Mutating a nanobody against a bacterial ArsR-type protein

The target was a bacterial HTH arsR-type domain-containing protein: MNSIFKALADPTRRKVLELLRERPMTAGELADRFPVSRPTMSAHFAVLKEADLIDSLKIGTTITYQLKLTVLEDALLGFARLFSPTAEEPATPRTDPTPPQEGTTK

The starting binder was a 126-residue nanobody: QVQLVESGGGLVQPGGSLRLSCVASGFDDEGIFLDAMGWFRQAPGKEREGLSRILGNDDGYTSYSDSVKGRFTISRDNAKNTVYLQMNSLKPEDTAVYYCARLTLILSSLEFSYYWGQGTQVTVSS

Predicted starting complex, target first:
Amino acid sequence: MNSIFKALADPTRRKVLELLRERPMTAGELADRFPVSRPTMSAHFAVLKEADLIDSLKIGTTITYQLKLTVLEDALLGFARLFSPTAEEPATPRTDPTPPQEGTTK
Amino acid sequence: QVQLVESGGGLVQPGGSLRLSCVASGFDDEGIFLDAMGWFRQAPGKEREGLSRILGNDDGYTSYSDSVKGRFTISRDNAKNTVYLQMNSLKPEDTAVYYCARLTLILSSLEFSYYWGQGTQVTVSS
């Protein structure tokens, strides 16, 4: 829970997750997309792995990362309260929810 | 102009069935990382109740409230931007206005947007 909030707070890590939704990518492929050092990118991958948002697979000397899409979706739905994955109990929406026409949460 | 338009409501006898549809139009889906659609209802004098939701991904992950689990089925057709609620074994307690809702998310900016339809009446009565 806390590690997922930490992982999603950084825009570089969010972009890594967006790239990995398209396909699995090597550590090198991911790092080449960003103007930051290799140690910095490795730290980002470690935070994402600690949050269980990505898996790694070593093929020879190459590390390939893969998105754990269901884990990410469940976490994002937790932020969006109305569509919570814990809807086993009847939802109790507010009597007059004012849905944002355009909601920005940063 | 973005819209959600519900249809398929009406009067039905106890034990009967209805299929609700919700058509989403006017959305620019470019850059959306996650979308979800859901069904809610509100009976007179009661609070709005969440019933079911479905994600927009390939697997269509779904969930249901206990009050409708086993009787209602949510599904979607992404090509038509339509979500459905198949309601079986209807009871007088299911009488309510049924609302469709959509959540969209752009992950890079953490931008959540929520949209609601106008509602469609479902009445279950002998």
């Amino acid at each position: 829970m806390n590690s997922i909030f930490k992982a999603l707070a950084d825009p570089t890590r969010r972009k890594v997750l967006e790239l990995l939704r398209e396909r699995p990518m090597t550590a090198g492929e991911l790092a080449d997309r960003f103007p930051v050092s290799r140690p910095t990118m490795s730290a980002h991958f470690a935070v994402l792995k600690e949050a269980d948002l990505i898996d790694s697979l070593k093929i020879g000397t190459t590390i390939t990362y893969q998105l754990k899409l269901t884990v990410l979706e469940d976490a994002l739905l937790g932020f969006a309260r109305l569509f919570s994955p814990t809807a086993e109990e009847p939802a109790t929406p507010r009597t007059d929810p004012t849905p944002p026409q355009e909601g920005t949460t940063k | 102009q973005v819209q959600l338009v519900e249809s398929g409501g009406g009067l039905v006898q106890p034990g009967g069935s209805l299929r609700l549809s919700c058509v989403a139009s006017g959305f620019d889906d470019e850059g959306i990382f996650l979308d979800a659609m859901g069904w809610f209802r509100q009976a007179p004098g009661k609070e709005r109740e969440g019933l079911s939701r479905i994600l927009g991904n390939d697997d269509g992950y779904t969930s249901y409230s206990d009050s409708v689990k086993g009787r209602f089925t949510i599904s979607r057709d992404n090509a038509k931007n339509t979500v459905y609620l198949q309601m079986n074994s209807l009871k007088p307690e299911d009488t309510a206005v049924y609302y469709c809702a959509r959540l969209t998310l752009i992950l890079s900016s953490l931008e959540f947007s929520y949209y609601w339809g106008q509602g469609t009446q479902v009445t279950v009565s002998s």

The site combined a charged helical patch (target R14, E18 and R21) with a hydrophobic helical surface around L76, L77, F79 and A80, bordered by acidic E73 and D74 and a loop carrying L82 and F83. Numbering is sequential along each chain, not by antibody convention. All structures and binding effects here were computed, and none was measured. Each round was compared with the reference, the best design up to that point.

In round 1, F33->Q + F112->M was predicted to bind far worse than the starting reference. In CDR1, F33 had rested against target E18, R21, L72 and L76, while F112 in CDR3 had covered target F79 and A80. The variant could not be placed reliably. Losing aromatic packing probably hurt, but neither mutation could be singled out.

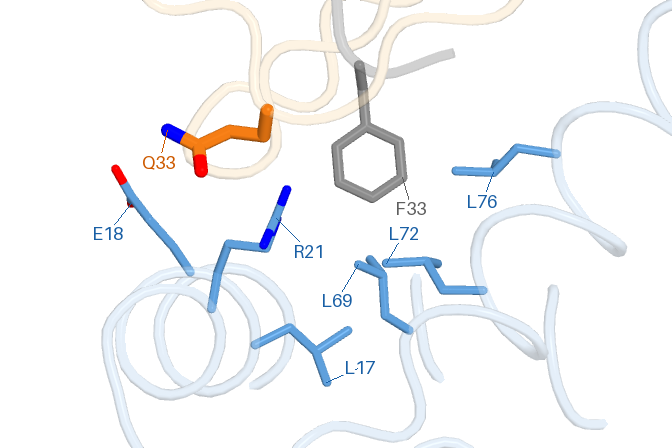
Binder F33->Q near target E18, R21, L72 and L76, with the old side chain gray, the new one orange and target residues blue. These views use one predicted model apiece and draw its polar contacts as dashes; the text follows the consensus of the predictions, so the two can differ.

When the binder carried L110->E in round 2, its predicted affinity fell sharply. This CDR3 leucine had lain against target R14, and the variant had no dependable pose. Glutamate might seem a natural partner for arginine, but arginine also has a hydrocarbon stem, which leucine may have suited better.

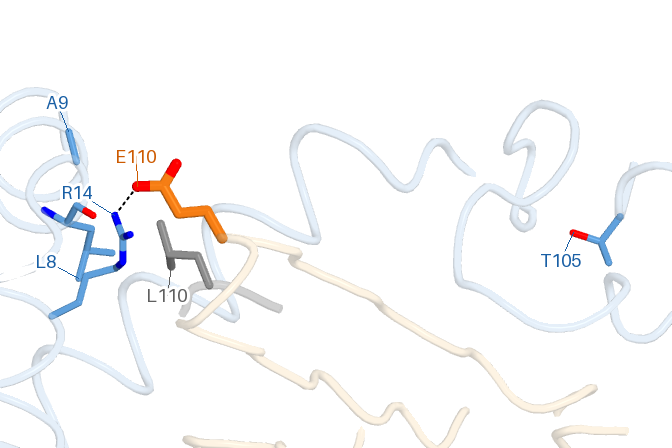
Binder L110->E near target L8, A9 and R14.

Once L105->Q was in the sequence in round 3, modelled affinity was lower. L105, in CDR3, had touched target L76, and no trustworthy arrangement emerged with glutamine. A polar amide was probably a poor partner for that leucine.

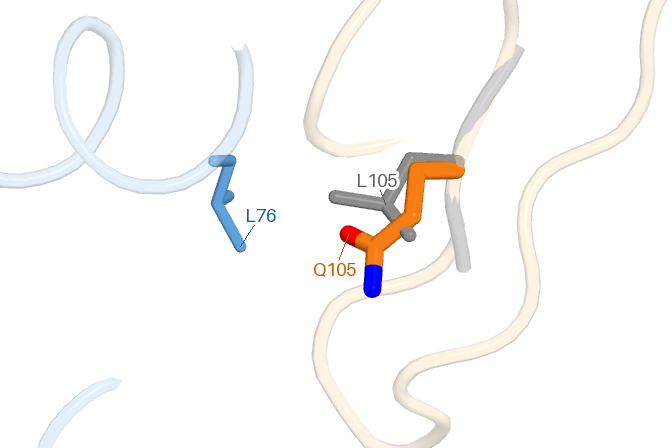
Binder L105->Q beside target L76.

With L105->F in round 4, the binder was predicted to hold the target more tightly, and this became the reference. Phenylalanine kept the contact with target L76. As the binder shifted, its F33 reached target L69 and its F112 reached L76, although its R53 lost a hydrogen bond to the target F83 backbone and its W116 left P99. The larger ring seemed to consolidate the hydrophobic cluster around L76.

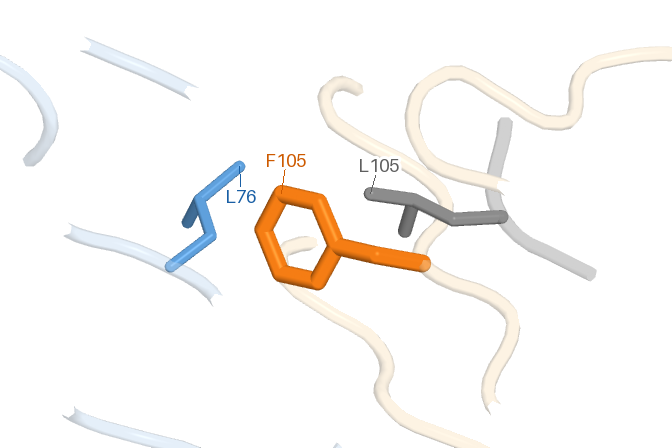
Binder L105->F beside target L76.

Against that reference, G38->I + S109->Q in round 5 was expected to bind about equally well, and was not kept. G38 in CDR1 had only grazed target F83, and isoleucine found no lasting contact. Neither residue at CDR3 position 109 engaged the target steadily. Some contacts around target A80, L82 and F83 lapsed at little apparent cost.

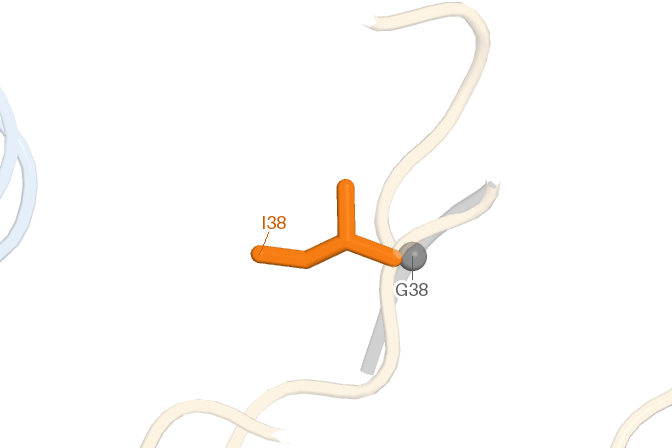
Binder G38->I, with the old binder overlaid on the new pose and no target residue near enough to draw.

When the binder carried D58->S in round 6, predicted affinity held roughly steady, and the reference stayed. Neither side chain at this CDR2 position made a persistent target contact, so removing the charge alone achieved little.

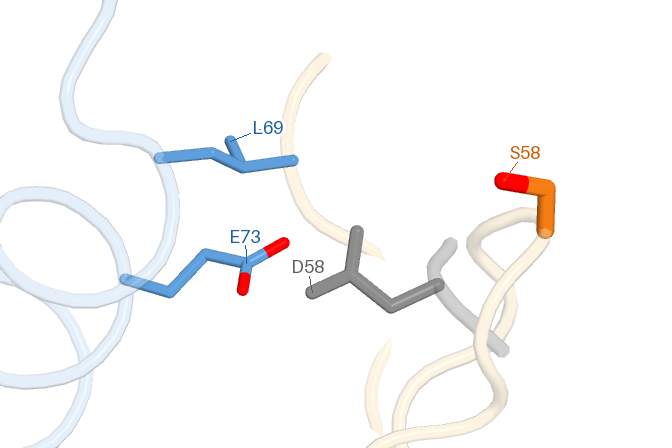
Binder D58->S near target L69 and E73.

Once G56->L + D58->S was in place in round 7, computed affinity was much higher, and both mutations were carried forward. Binder S58 now hydrogen-bonded to target E73, and the backbone of binder N57 to target R21. Position 56 had no stable target contact before or after. Since serine alone had done little, replacing flexible glycine may have reshaped CDR2 to allow these bonds, though G56->L was never tried alone.

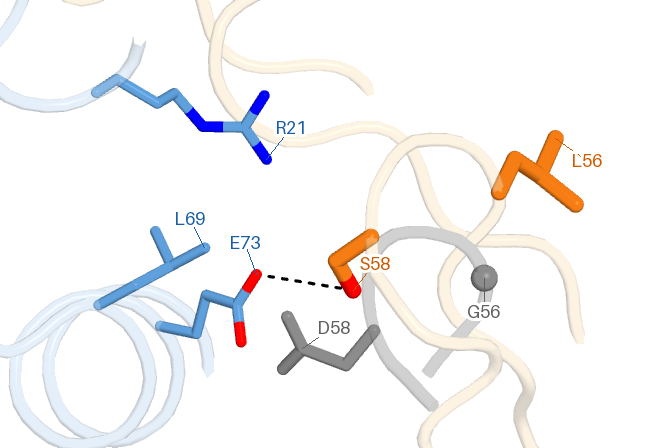
Binder G56->L + D58->S near target R21, L69 and E73.

The F105->L + I106->T variant of round 8 was predicted to bind more loosely and was dropped. Leucine still met target L76, but binder F33 lost target L69 and binder F112 lost L76, undoing the gains of round 4. That pointed to position 105, although an indirect effect from 106, which had no regular target contact in either form, remained possible.

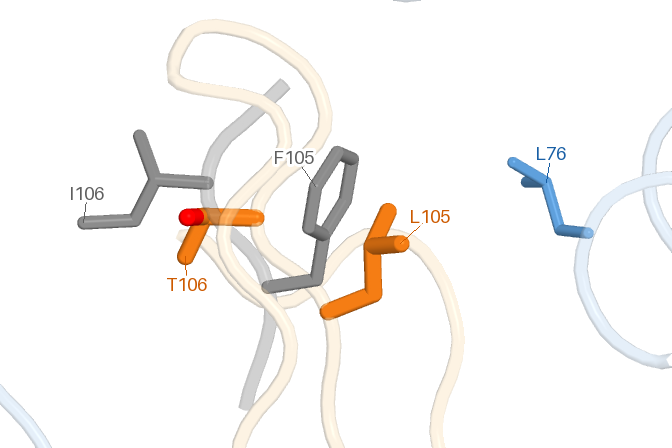
Binder F105->L + I106->T near target L76.

Compared with the reference, Y61->R in round 9 was modelled as binding better, and took its place. The CDR2 tyrosine had merely brushed target D74 and L77, whereas arginine formed salt bridges with E73 and D74. A long, positive side chain appeared well matched to this acidic edge.

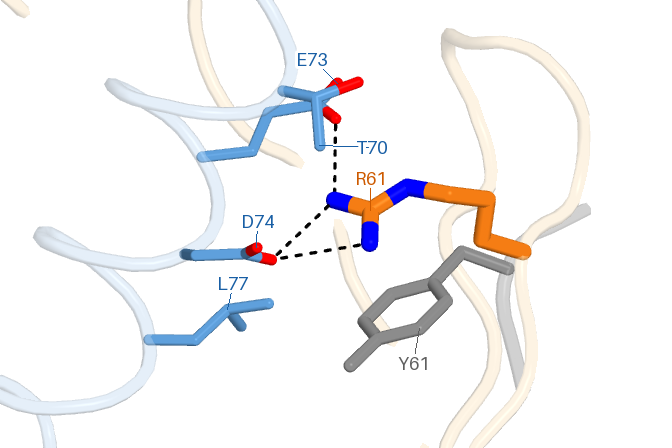
Binder Y61->R near target E73, D74 and L77.

When the binder carried L107->Y in round 10, its expected affinity dropped steeply. Like leucine, tyrosine at this CDR3 position lay against target R14 and E18 and bonded to R14 through its backbone. The pose moved, however: despite some new contacts, binder F33 lost target L69 and L76, and binder N57 lost its bond to target R21. The bulkier ring may have displaced useful contacts elsewhere, and it was rejected.

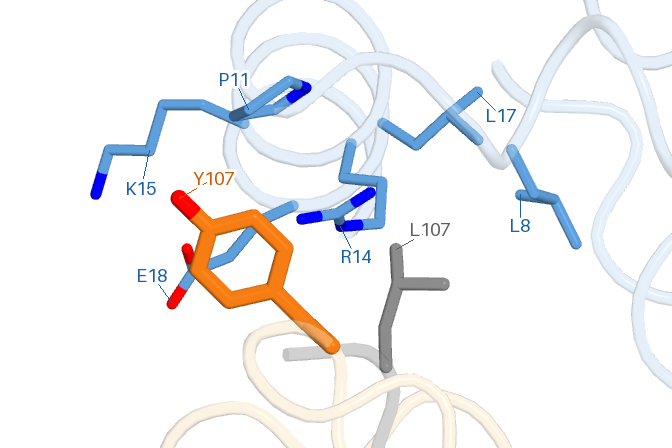
Binder L107->Y near target R14, L17 and E18.

With Y114->I in the sequence in round 11, predicted affinity was essentially unchanged, and the reference stood. Y114 in CDR3 had leaned on target A80 and hydrogen-bonded to its backbone, with main-chain bonds to target T104 too. Isoleucine only skimmed target L82. New contacts from binder L107 to target L17 and binder Y115 to target T105 may have compensated.

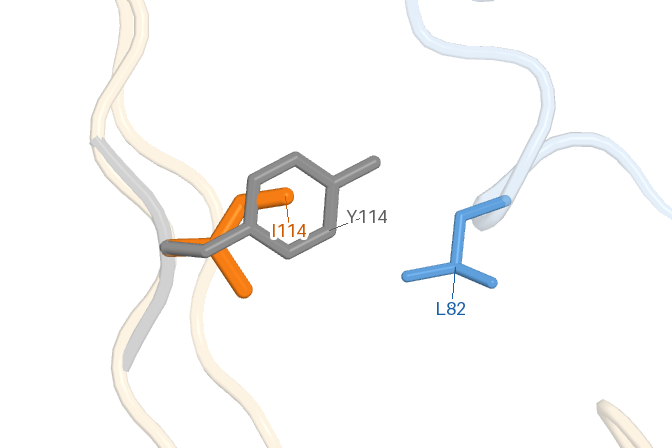
Binder Y114->I near target L82, with the old binder overlaid on the new pose.

The Y114->L variant of round 12 was computed to bind much as before, and was not retained. Leucine traded the tyrosine's contacts for packing against target F83, again suggesting that those hydrogen bonds were dispensable.

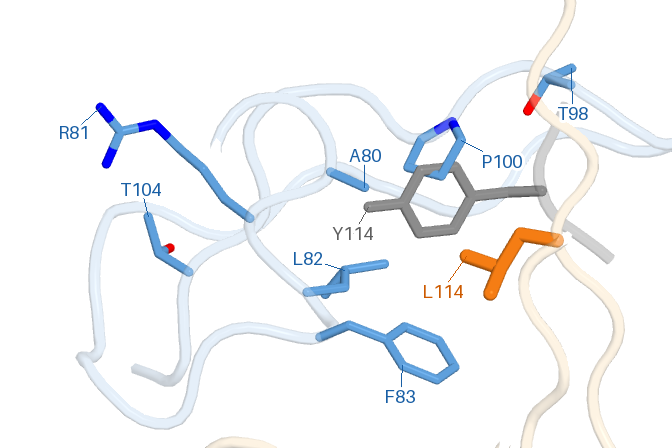
Binder Y114->L near target A80, L82, F83 and T104.

Relative to the reference, F112->M + Y114->D in round 13 was predicted to bind worse and was set aside. Binder F112 had spanned target L76, F79 and A80, but methionine reached only A80. The aspartate made just glancing contact with target L82 and G103. Lost packing, a charge near hydrophobic surface, or both could have been responsible.

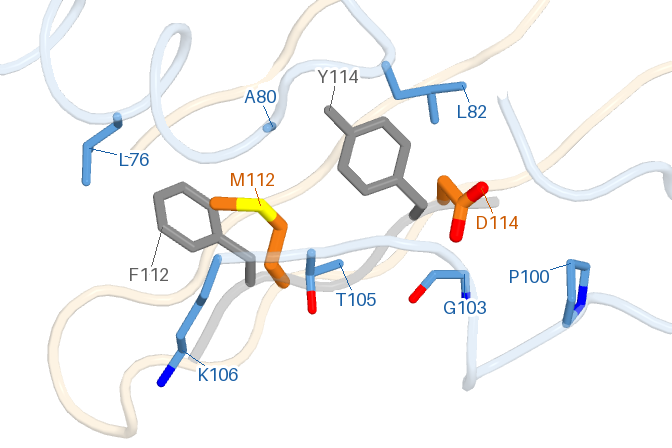
Binder F112->M + Y114->D near target L76, A80, L82 and G103.

When the binder carried F112->L in round 14, modelled affinity fell, so phenylalanine stayed. Leucine held on to target A80 but lost L76 and F79. Hydrophobicity alone was apparently insufficient without the ring's reach.

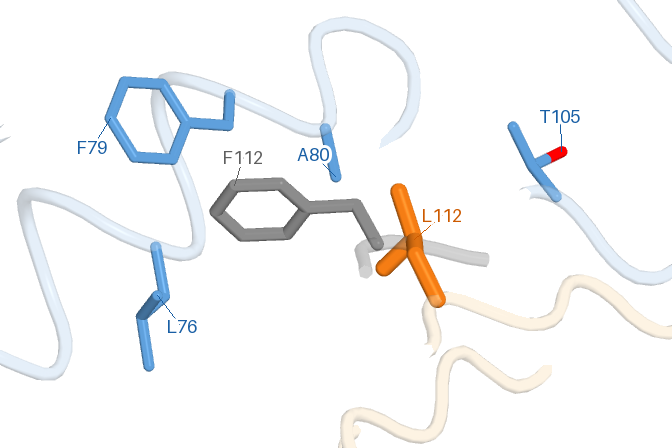
Binder F112->L near target L76, F79 and A80.

Once A36->K + F112->Q was introduced in round 15, predicted affinity was far lower, and the pair was discarded. In CDR1, lysine pressed against target L77, which alanine had scarcely reached. Glutamine lost target L76 and F79 and only grazed A80, while binder Y114 also stopped packing there. Both mutations put polar groups by hydrophobic surface, so either could have contributed.

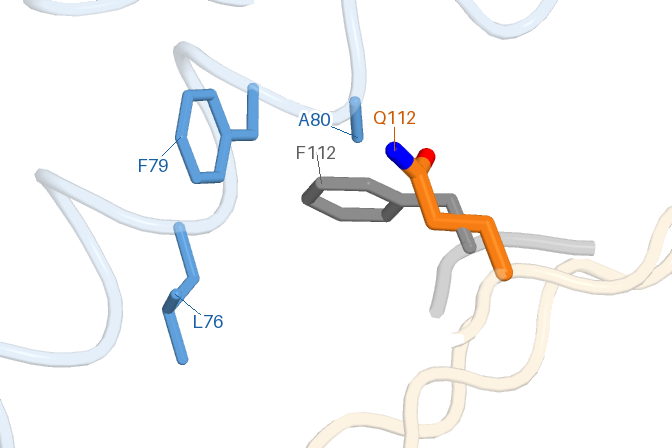
Binder F112->Q near target L76, F79 and A80.

The L34->V + F105->Y variant of round 16 was expected to bind much more loosely. Valine in CDR1 retained leucine's contacts with target E73, L76 and L77, and tyrosine still met L76, while packing elsewhere was rearranged. The contacts did not explain so large a loss, though a shorter side chain or a buried hydroxyl might have fitted poorly.

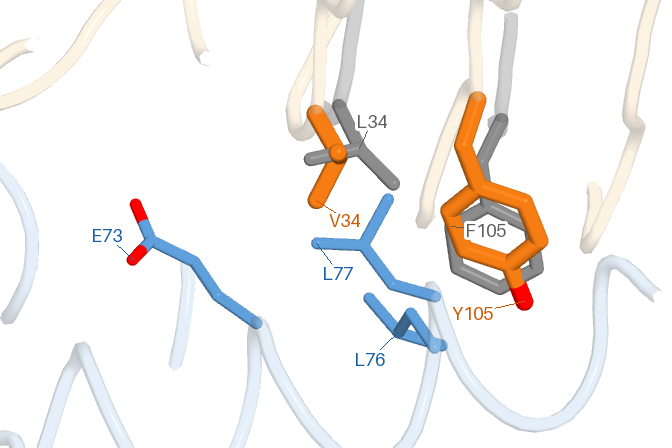
Binder L34->V + F105->Y near target E73, L76 and L77.

The best design overall was the round 9 reference, carrying G56->L + D58->S + Y61->R + L105->F. It was predicted to bind far better than the start, with a confidently modelled interface.

Its sequence was: QVQLVESGGGLVQPGGSLRLSCVASGFDDEGIFLDAMGWFRQAPGKEREGLSRILLNSDGRTSYSDSVKGRFTISRDNAKNTVYLQMNSLKPEDTAVYYCARLTFILSSLEFSYYWGQGTQVTVSS

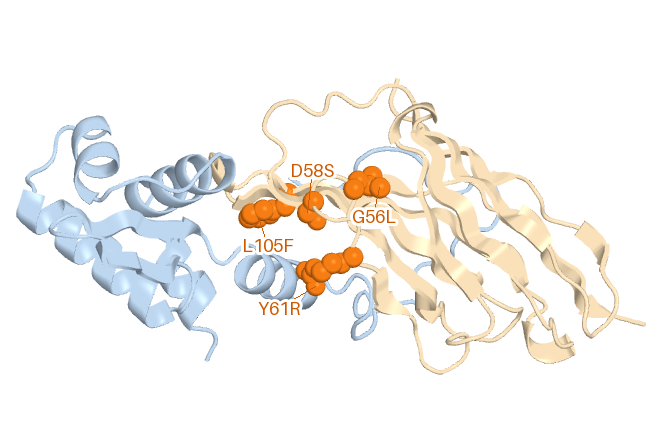
The final complex, with the target pale blue, the binder pale orange and side chains that differ from the start shown as orange spheres.

The predictions favored a hydrophobic core around target L76, built from binder F33, L34, F105 and F112. Phenylalanine beat leucine at both 105 and 112, while the evidence for F33 and L34 came only from paired mutations. At target E73 and D74, they favored positive binder R61 and the small hydrogen-bonding S58, the latter together with L56. Near target R14, they preferred leucines at binder 107 and 110, while position 114 accepted tyrosine, leucine or isoleucine. They argued against polar substitutions in the core, a smaller side chain at 112, a bulky tyrosine at 107 and glutamate at 110.